# Tuning an antibody against a Periweissella KH domain

A lone arginine sits on a helix of a KH domain-containing protein from Periweissella, beside the surface that this antibody Fv was designed to cover. All structures and effects described here came from a structure prediction model, and real binding may differ.

Target: MNEEALKNLVCTIIKPLITKPNVMTVTLTESAANISCIVSVDSSDLGKLIGYGGTTIHAIRELIFSAHLSAGKKVYIEIEALKK

Starting antibody: VH: EVQLVESGAEVKKPGASVKVSCKASGYTFKYSFMHWVRQAPGQRLEWMGWISPEFGYTKYSQKFQDRVTITRDTSASTAYMELSSLRSEDTAIYYCARARVRIHLSPDAWIIFRIAYWGQGTLVTVSS VL: QSALTQPASVSGSPGQSITISCTGTSSDVGLIDFVSWFQQHPGKAPKLMLYDASKRPSGVSSRFSGSKSGNTASLTISGLQAEDEADYYCSSDLIDWESVFGGGTKLTVL

A model of the two together, with the target as the first chain:
């Protein structure tokens, strides 16, 4: 899976679950061993992505990491609130 | 400028309940998690649970889940921890602590709390 | 449930460097990258000294540094001062959304 495809997967899963999708950003960084995907959302949406008892974020994790993300590197996805 | 101000010290008898309050200021209360952590005299810090104030979601330590209730009043920017069926071994300082949350998704892990701001602590003494 | 293991005590003289370890179980591998360190003086609330194993919050002296190797995180205090005498705790989150603290290390400055 290439960089654009990973961004599209993350956006497709997350955007329908949040109330302010138009301020969401996705940034990829790549090293020899890792791919880091940093997702920024509005602070009001972070709890919605977690969900009751963590059920929503568990489902998001399962969907993303069931895909063939990269054959040789570890993929990390960080979701954080937008800074002030 | 972040401040967490806890209610005053309490003395309780075995079998009673205690409810400690934690009033927050200097940040948007409903969007940060609040943790409760206790420390008995000479003992380690012991996590009790957290609340997401926006939705009222809670997670409790297995040790305390039958006796602890964590609640909040978002209009008052205040979290509460209630511990029931008190025993002498519940004598401790009870802290509230604000945590910023970062969702870290990997095959092995998924949430990171950064506990950075603590209340002053509330001494609860349980004695007959 | 997994525990974080710390030595019960360490000591050092003023001006020396000391290191406090925080070791997880094999089930905690990978979570050691996100260890926080807290300093607690008697009668005071804990203070965050390091997060993500090695990052310092604003206002924390560069004398406090952190590292990790395998399943162990380490807090190093260089140029030891009398005011550094305190209890030190590591913490990490577990897979099941819980927080866990190490047993604490009493630092004595001789």
């Amino acid at each position: 899976m290439n960089e654009e495809a990973l961004k599209n997967l993350v956006c497709t899963i997350i955007k329908p679950l949040i109330t302010k999708p138009n301020v969401m950003t996705v940034t990829l960084t790549e090293s020899a061993a890792n791919i880091s995907c940093i997702v920024s959302v509005d602070s009001s949406d972070l709890g919605k992505l977690i969900g009751y008892g963590g059920t929503t974020i568990h489902a998001i994790r399962e969907l993303i990491f069931s895909a063939h993300l990269s054959a040789g590197k570890k993929v990390y996805i960080e979701i954080e609130a937008l800074k002030k | 400028e972040v401040q967490l101000v806890e209610s005053g010290a309490e003395v309780k008898k075995p079998g009673a309940s205690v409810k400690v309050s934690c009033k927050a200021s200097g940040y948007t209360f409903k969007y940060s998690f609040m943790h409760w952590v206790r420390q008995a005299p000479g003992q380690r810090l012991e996590w009790m649970g957290w609340i997401s104030p926006e939705f009222g979601y809670t997670k409790y330590s297995q040790k305390f889940q039958d006796r602890v209730t964590i609640t909040r009043d978002t209009s008052a920017s205040t979290a509460y921890m209630e511990l029931s069926s008190l025993r002498s071994e519940d004598t401790a300082i009870y802290y509230c602590a604000r945590a910023r949350v970062r969702i870290h998704l990997s095959p092995d892990a998924w949430i990171i709390f950064r506990i950075a701001y603590w209340g002053q602590g509330t001494l609860v003494t349980v004695s007959s | 449930q997994s525990a974080l293991t710390q030595p019960a005590s360490v000591s050092g003289s003023p001006g020396q460097s000391i290191t406090i370890s925080c070791t997880g179980t094999s089930s905690d591998v990978g979570l050691i990258d996100f260890v926080s360190w807290f300093q607690q003086h008697p009668g005071k609330a804990p203070k965050l000294m390091l997060y993500d194993a090695s990052k310092r919050p604003s206002g924390v002296s560069s004398r406090f540094s952190g590292s990790k190797s395998g399943n162990t995180a380490s807090l190093t205090i260089s140029g030891l001062q009398a005011e550094d005498e305190a209890d030190y705790y590591c913490s990490s989150d577990l897979i099941d959304w819980e927080s866990v603290f190490g047993g604490g290390t009493k630092l004595t400055v001789l």

Numbering is sequential along each chain. Antibody residues are marked heavy or light, and all others belong to the target.

At the start, heavy CDR3 ran along a target strand, with heavy Ile103 and Leu105 making backbone hydrogen bonds to Ile79 and Ile77. Each candidate was compared with the parent sequence, the best design up to that point.

## Heavy Leu105→Asn

This candidate ranked far lower and was dropped. The leucine had nestled against Ile57, Arg61, Phe65 and Ile77, whereas asparagine gave no reliable pose. A small polar amide was probably a poor match for this largely hydrophobic patch.

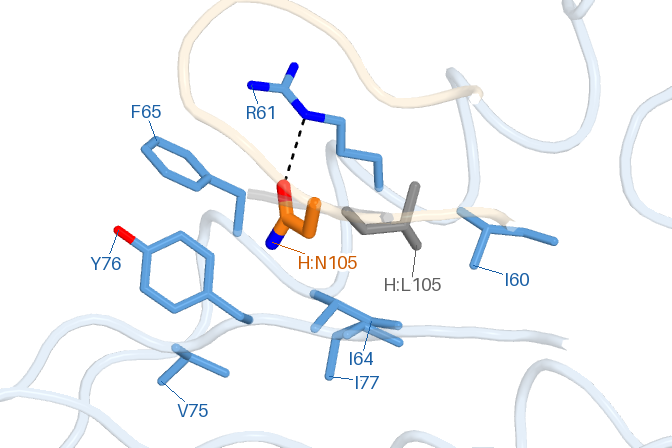
Heavy Leu105→Asn near Arg61, Phe65 and Ile77, with the old side chain gray, the new one orange and target residues blue. These views use one predicted model apiece and draw its polar contacts as dashes; the description keeps to bonds found in a majority of the models.

## Heavy Glu54→Ala + Arg100→Glu + Arg102→Lys

The modelled interaction got stronger, and this became the parent sequence. Heavy Ala54 rested on Ser44, which the glutamate had only grazed, while heavy position 100 lost a faint contact with Lys83. Heavy Lys102 kept the salt bridge to Glu78 and also reached Glu80. Two hydrophobic side chains, heavy Ile103 and Trp110, lost contact with Leu46 and Arg61 respectively. No single change could be credited.

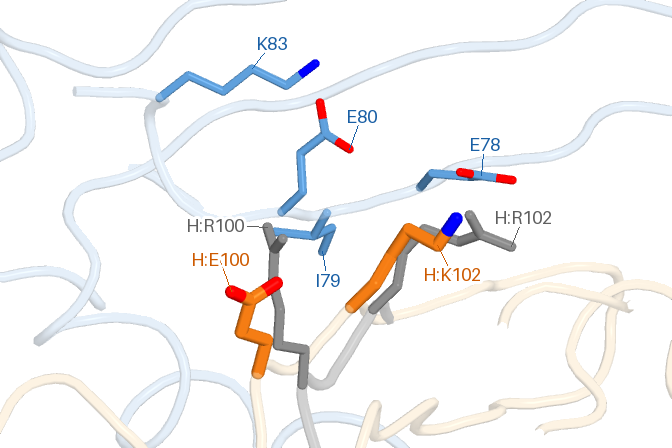
Heavy Arg102→Lys and Arg100→Glu beside Glu78, Glu80 and Lys83.

## Heavy Ala54→Gln

Glutamine ranked higher and was carried forward. Where alanine had simply touched Ser44, the longer side chain formed a hydrogen bond to its backbone. A neutral amide with enough reach seemed to suit this polar spot.

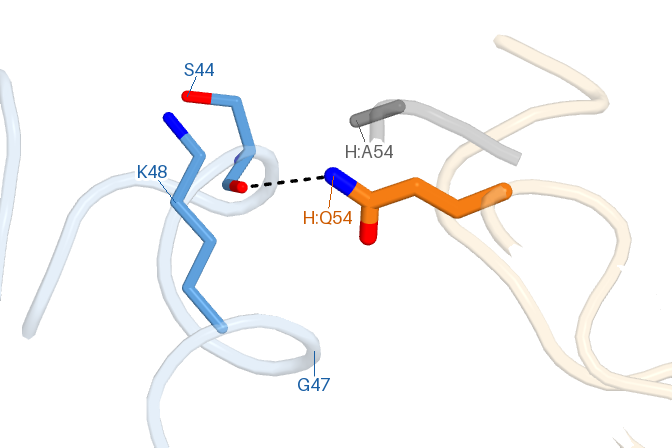
Heavy Ala54→Gln with Ser44, Gly47 and Lys48.

## Heavy Phe33→Gly + Glu100→Ile + Leu105→Pro

The ranking fell steeply, so the parent sequence stayed. No dependable pose emerged. Proline lacks a backbone NH and may have disrupted the pairing of heavy position 105 with Ile77, although the other two changes could have contributed.

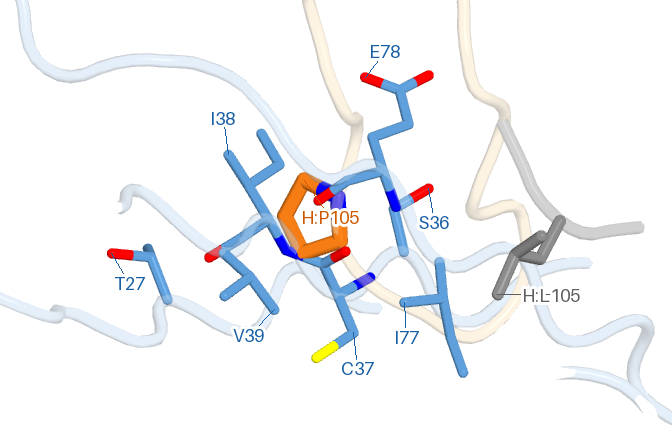
Heavy Leu105→Pro, overlaid on the parent pose, with Ile38, Ile77 and Glu78.

## Heavy His104→Asp + Asp108→Asn

These changes made the modelled interaction much weaker and were discarded. Heavy His104 had lain against Tyr76 and hydrogen-bonded to Glu78. Aspartate put a negative charge beside that glutamate, suggesting repulsion. The pose shifted and contacts with Phe65 and Glu80 vanished, while heavy position 108 still only brushed Arg61.

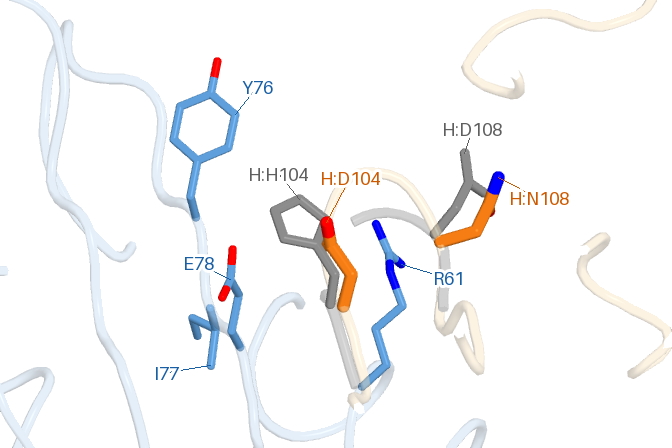
Heavy His104→Asp and Asp108→Asn with Arg61, Tyr76 and Glu78.

## Heavy Pro107→Glu + Ala109→Val

This pair ranked higher and became the parent sequence. Heavy Val109 pressed against Ile57, His58 and Arg61, which alanine had scarcely reached, plausibly filling spare room. Heavy position 107 traded its Phe65 contact for a backbone hydrogen bond to Arg61, and heavy Ser106 gained one too. The two changes shared the credit.

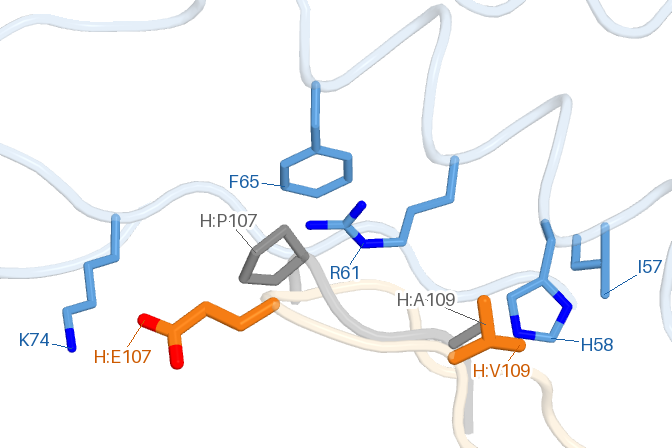
Heavy Ala109→Val and Pro107→Glu near Ile57, His58, Arg61 and Phe65.

## Heavy Glu107→Asp

The ranking was essentially unchanged, and glutamate was retained. Both residues bonded to Arg61 through their backbone, which may explain why side-chain length mattered little.

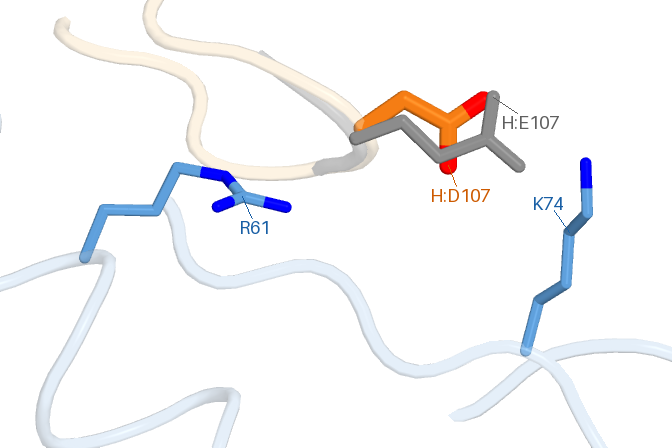
Heavy Glu107→Asp with Arg61 and Lys74.

## Heavy Ile103→Pro

Proline ranked far lower and was rejected. The isoleucine had sat among Leu46, Ile50, Ile57 and Ile79 while pairing with the backbone of Ile79. The variant had no convincing pose, probably because proline neither fills such a pocket well nor donates a backbone hydrogen bond.

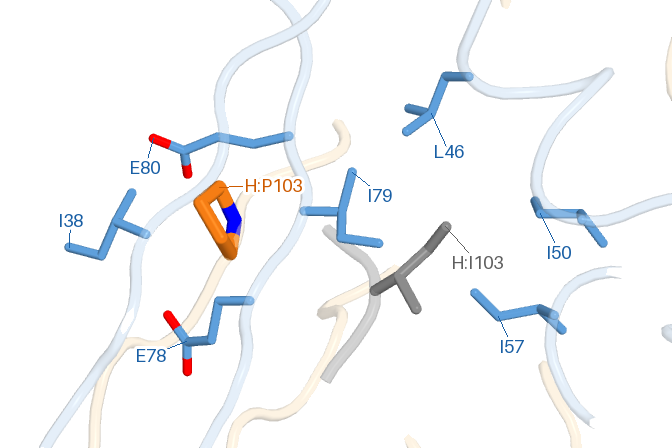
Heavy Ile103→Pro, overlaid on the parent pose, with Leu46, Ile50, Ile57 and Ile79.

## Heavy Tyr57→Thr + Leu105→Asp + Glu107→Tyr

The modelled interaction weakened sharply, leaving the parent sequence in place. The complex could not be placed reliably. Heavy Tyr57 had covered Gly51 and Tyr52, and bonded to the backbone of Tyr52. Shortening it, or putting a charge in the hydrophobic patch of heavy Leu105, were both plausible causes.

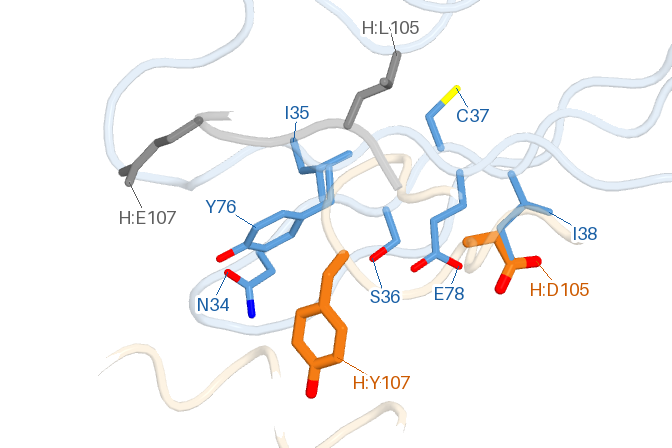
Heavy Leu105→Asp and Glu107→Tyr, overlaid on the parent pose, with Ile38, Tyr76 and Glu78.

## Heavy Ile103→Arg + Glu107→Ile

This candidate also ranked much lower and was set aside. With no trustworthy pose, the cause could only be inferred. Arginine's long, charged side chain seemed ill suited to the nonpolar pocket of heavy Ile103, though the second change was not tested alone.

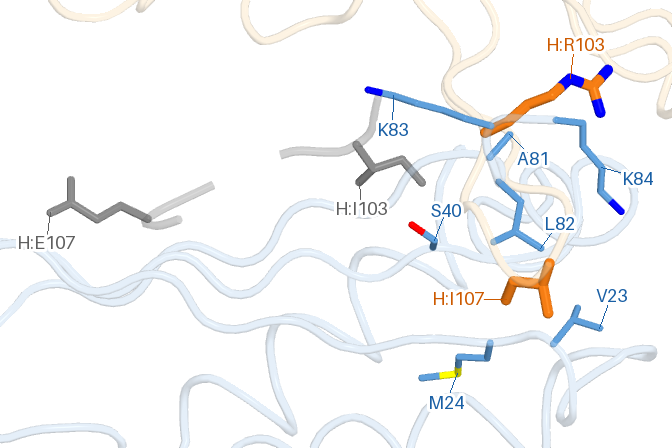
Heavy Ile103→Arg and Glu107→Ile, overlaid on the parent pose, with Ala81, Leu82 and Lys83.

## Heavy Tyr31→Gly + Phe55→Leu + Leu105→His

A large drop in rank ruled out this combination. Heavy His105 kept the leucine's contacts, including the bond to Ile77. However, heavy Gly31 hardly reached Ser43 and Ser44, heavy Leu55 only skimmed Gly47 and Lys48, and contacts with Leu46 were lost. Removing two aromatic rings may have been costly, as may histidine's greater polarity.

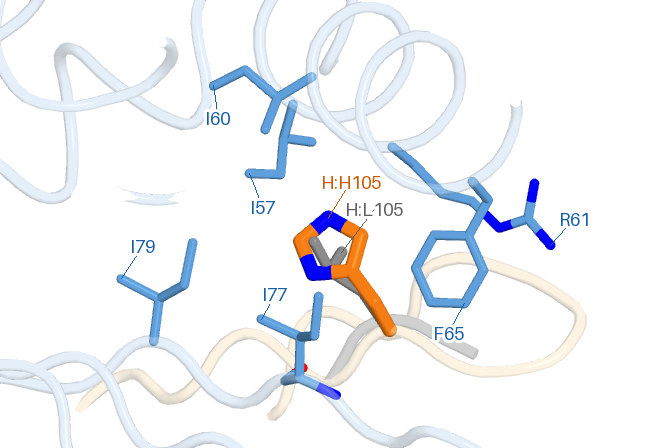
Heavy Leu105→His among Ile57, Arg61, Phe65 and Ile77.

## Heavy Glu107→Pro + Asp108→Ser

The modelled interaction got weaker, and the parent sequence was kept. Heavy Pro107 preserved the backbone bond to Arg61, and heavy Ser108 remained marginal. Nearby, heavy Leu105 and Ser106 gained hydrogen bonds, but heavy His104 lost its hold on Tyr76 and its bond to Glu78. That indirect loss may have outweighed the gains.

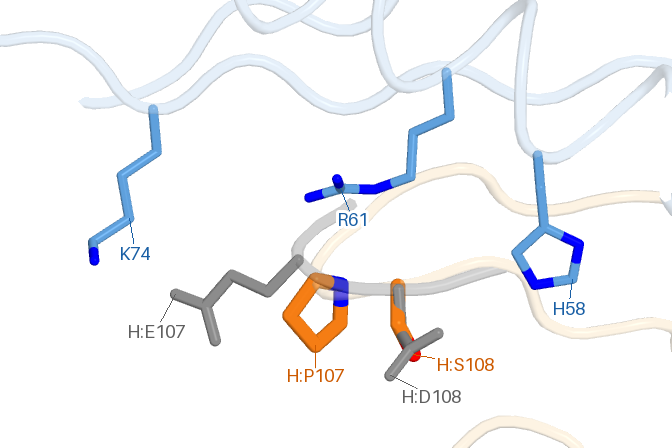
Heavy Glu107→Pro and Asp108→Ser with His58, Arg61 and Lys74.

## Heavy Lys102→Glu + Ile103→Gly

Together these ranked far lower and were abandoned. The model found no credible pose. One change reversed the charge that had paired with Glu78, and the other removed the side chain from the pocket beside Ile79. Either could have been responsible.

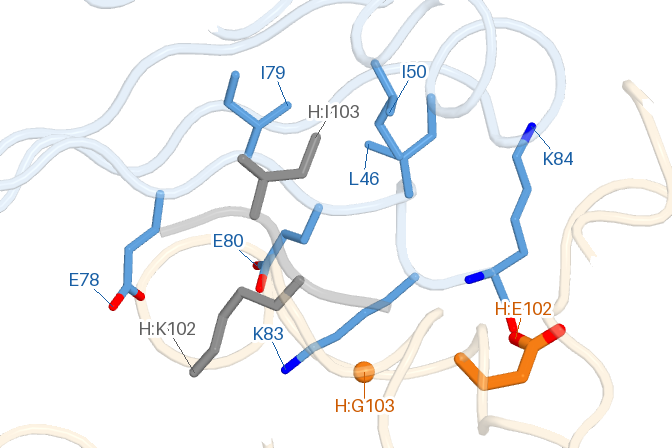
Heavy Ile103→Gly and Lys102→Glu, overlaid on the parent pose, with Ile50, Glu78 and Ile79.

## Heavy Tyr31→Phe + Val101→Thr + Leu105→Asp

The parent sequence stayed, as the modelled interaction became much weaker. Again the pose was uncertain. Heavy Tyr31 lost only a hydroxyl, and heavy Val101, which had touched Leu46, became more polar. Aspartate at heavy position 105 was the likeliest culprit, given the result with asparagine alone.

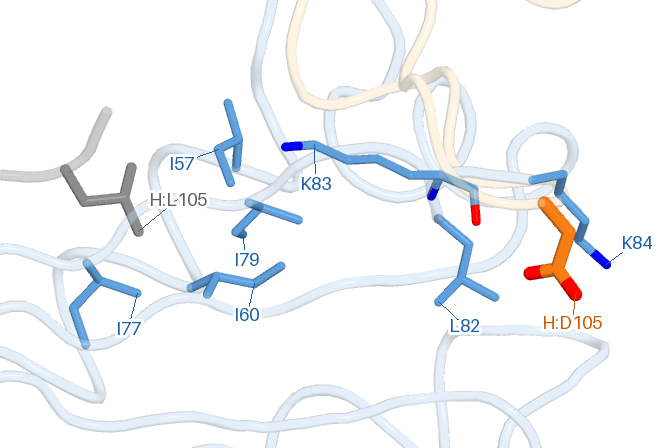
Heavy Leu105→Asp, overlaid on the parent pose, with Ile57, Ile60 and Ile77.

## Heavy Tyr57→Ser + Ile103→Tyr + His104→Arg

This trio ranked far lower and was not kept. Heavy Arg104 formed a salt bridge with Glu78, and heavy Tyr103 retained the backbone bond to Ile79 but no longer packed against it. Heavy Ser57 made no lasting contact. The pose moved, breaking the bond from heavy Gln54 to Ser44 and separating light Trp97 from Gly54. The new salt bridge apparently could not compensate.

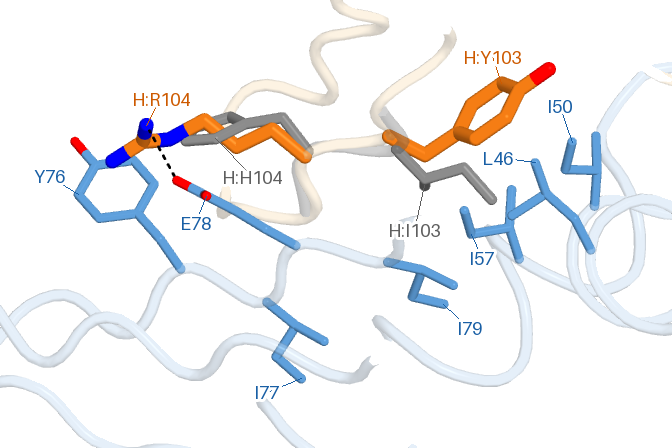
Heavy Ile103→Tyr and His104→Arg with Ile50, Tyr76, Glu78 and Ile79.

## Heavy Val109→Gln

Glutamine ranked lower, so valine remained. The amide bonded to the backbone of His58 but gave up the contacts with Ile57 and Arg61, while heavy His104 lost its packing against Glu78. Compact nonpolar contact appeared more valuable here than an extra hydrogen bond.

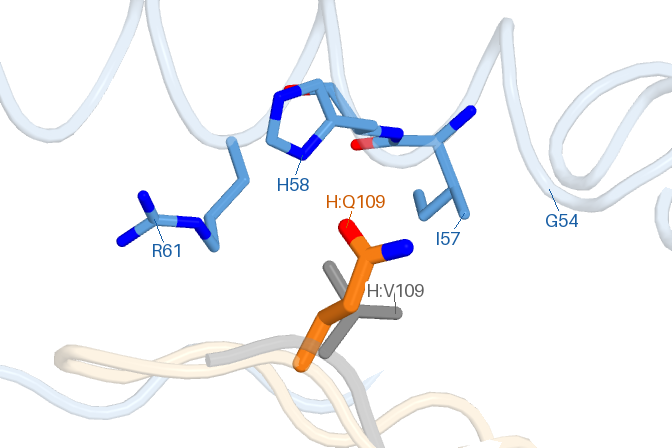
Heavy Val109→Gln with Ile57, His58 and Arg61.

## The resulting antibody

The best design carried heavy Glu54→Gln + Arg100→Glu + Arg102→Lys + Pro107→Glu + Ala109→Val. It ranked far higher than the start, with a confidently predicted interface.

Final antibody: VH: EVQLVESGAEVKKPGASVKVSCKASGYTFKYSFMHWVRQAPGQRLEWMGWISPQFGYTKYSQKFQDRVTITRDTSASTAYMELSSLRSEDTAIYYCARAEVKIHLSEDVWIIFRIAYWGQGTLVTVSS VL: QSALTQPASVSGSPGQSITISCTGTSSDVGLIDFVSWFQQHPGKAPKLMLYDASKRPSGVSSRFSGSKSGNTASLTISGLQAEDEADYYCSSDLIDWESVFGGGTKLTVL

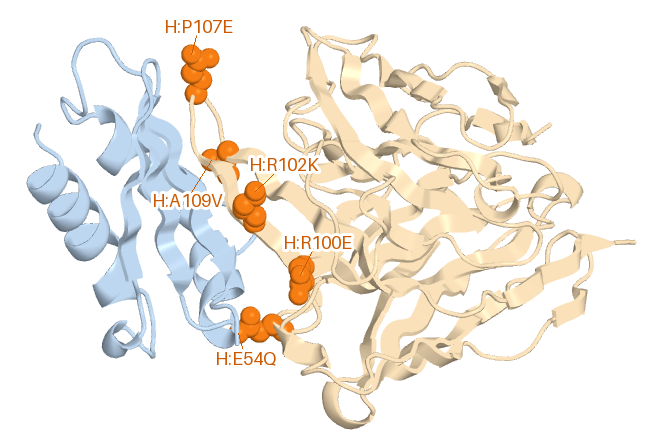
The final complex, with the target pale blue, the antibody pale orange and changed side chains as orange spheres.

## What this target wants

The predictions favor a heavy CDR3 that pairs with the backbone of Ile77 and Ile79 and anchors itself through aliphatic side chains, heavy Ile103 and Leu105. They also favor a compact hydrophobe at heavy 109, against Ile57, His58 and Arg61, and a neutral hydrogen-bonding side chain at heavy 54 that reaches Ser44.

Glu78 appeared well served by a positive charge at heavy 102 and histidine at heavy 104. Glutamate and aspartate did equally well at heavy 107. Aromatics at heavy 31, 55 and 57 covered the surface from Ser43 to Tyr52, though none was changed alone, and light Trp97 touched Ile50, Gly54 and Ile57.

The predictions argue against proline, polar or charged residues at the two anchors, acidic residues facing Glu78, and trading good packing for a single polar bond.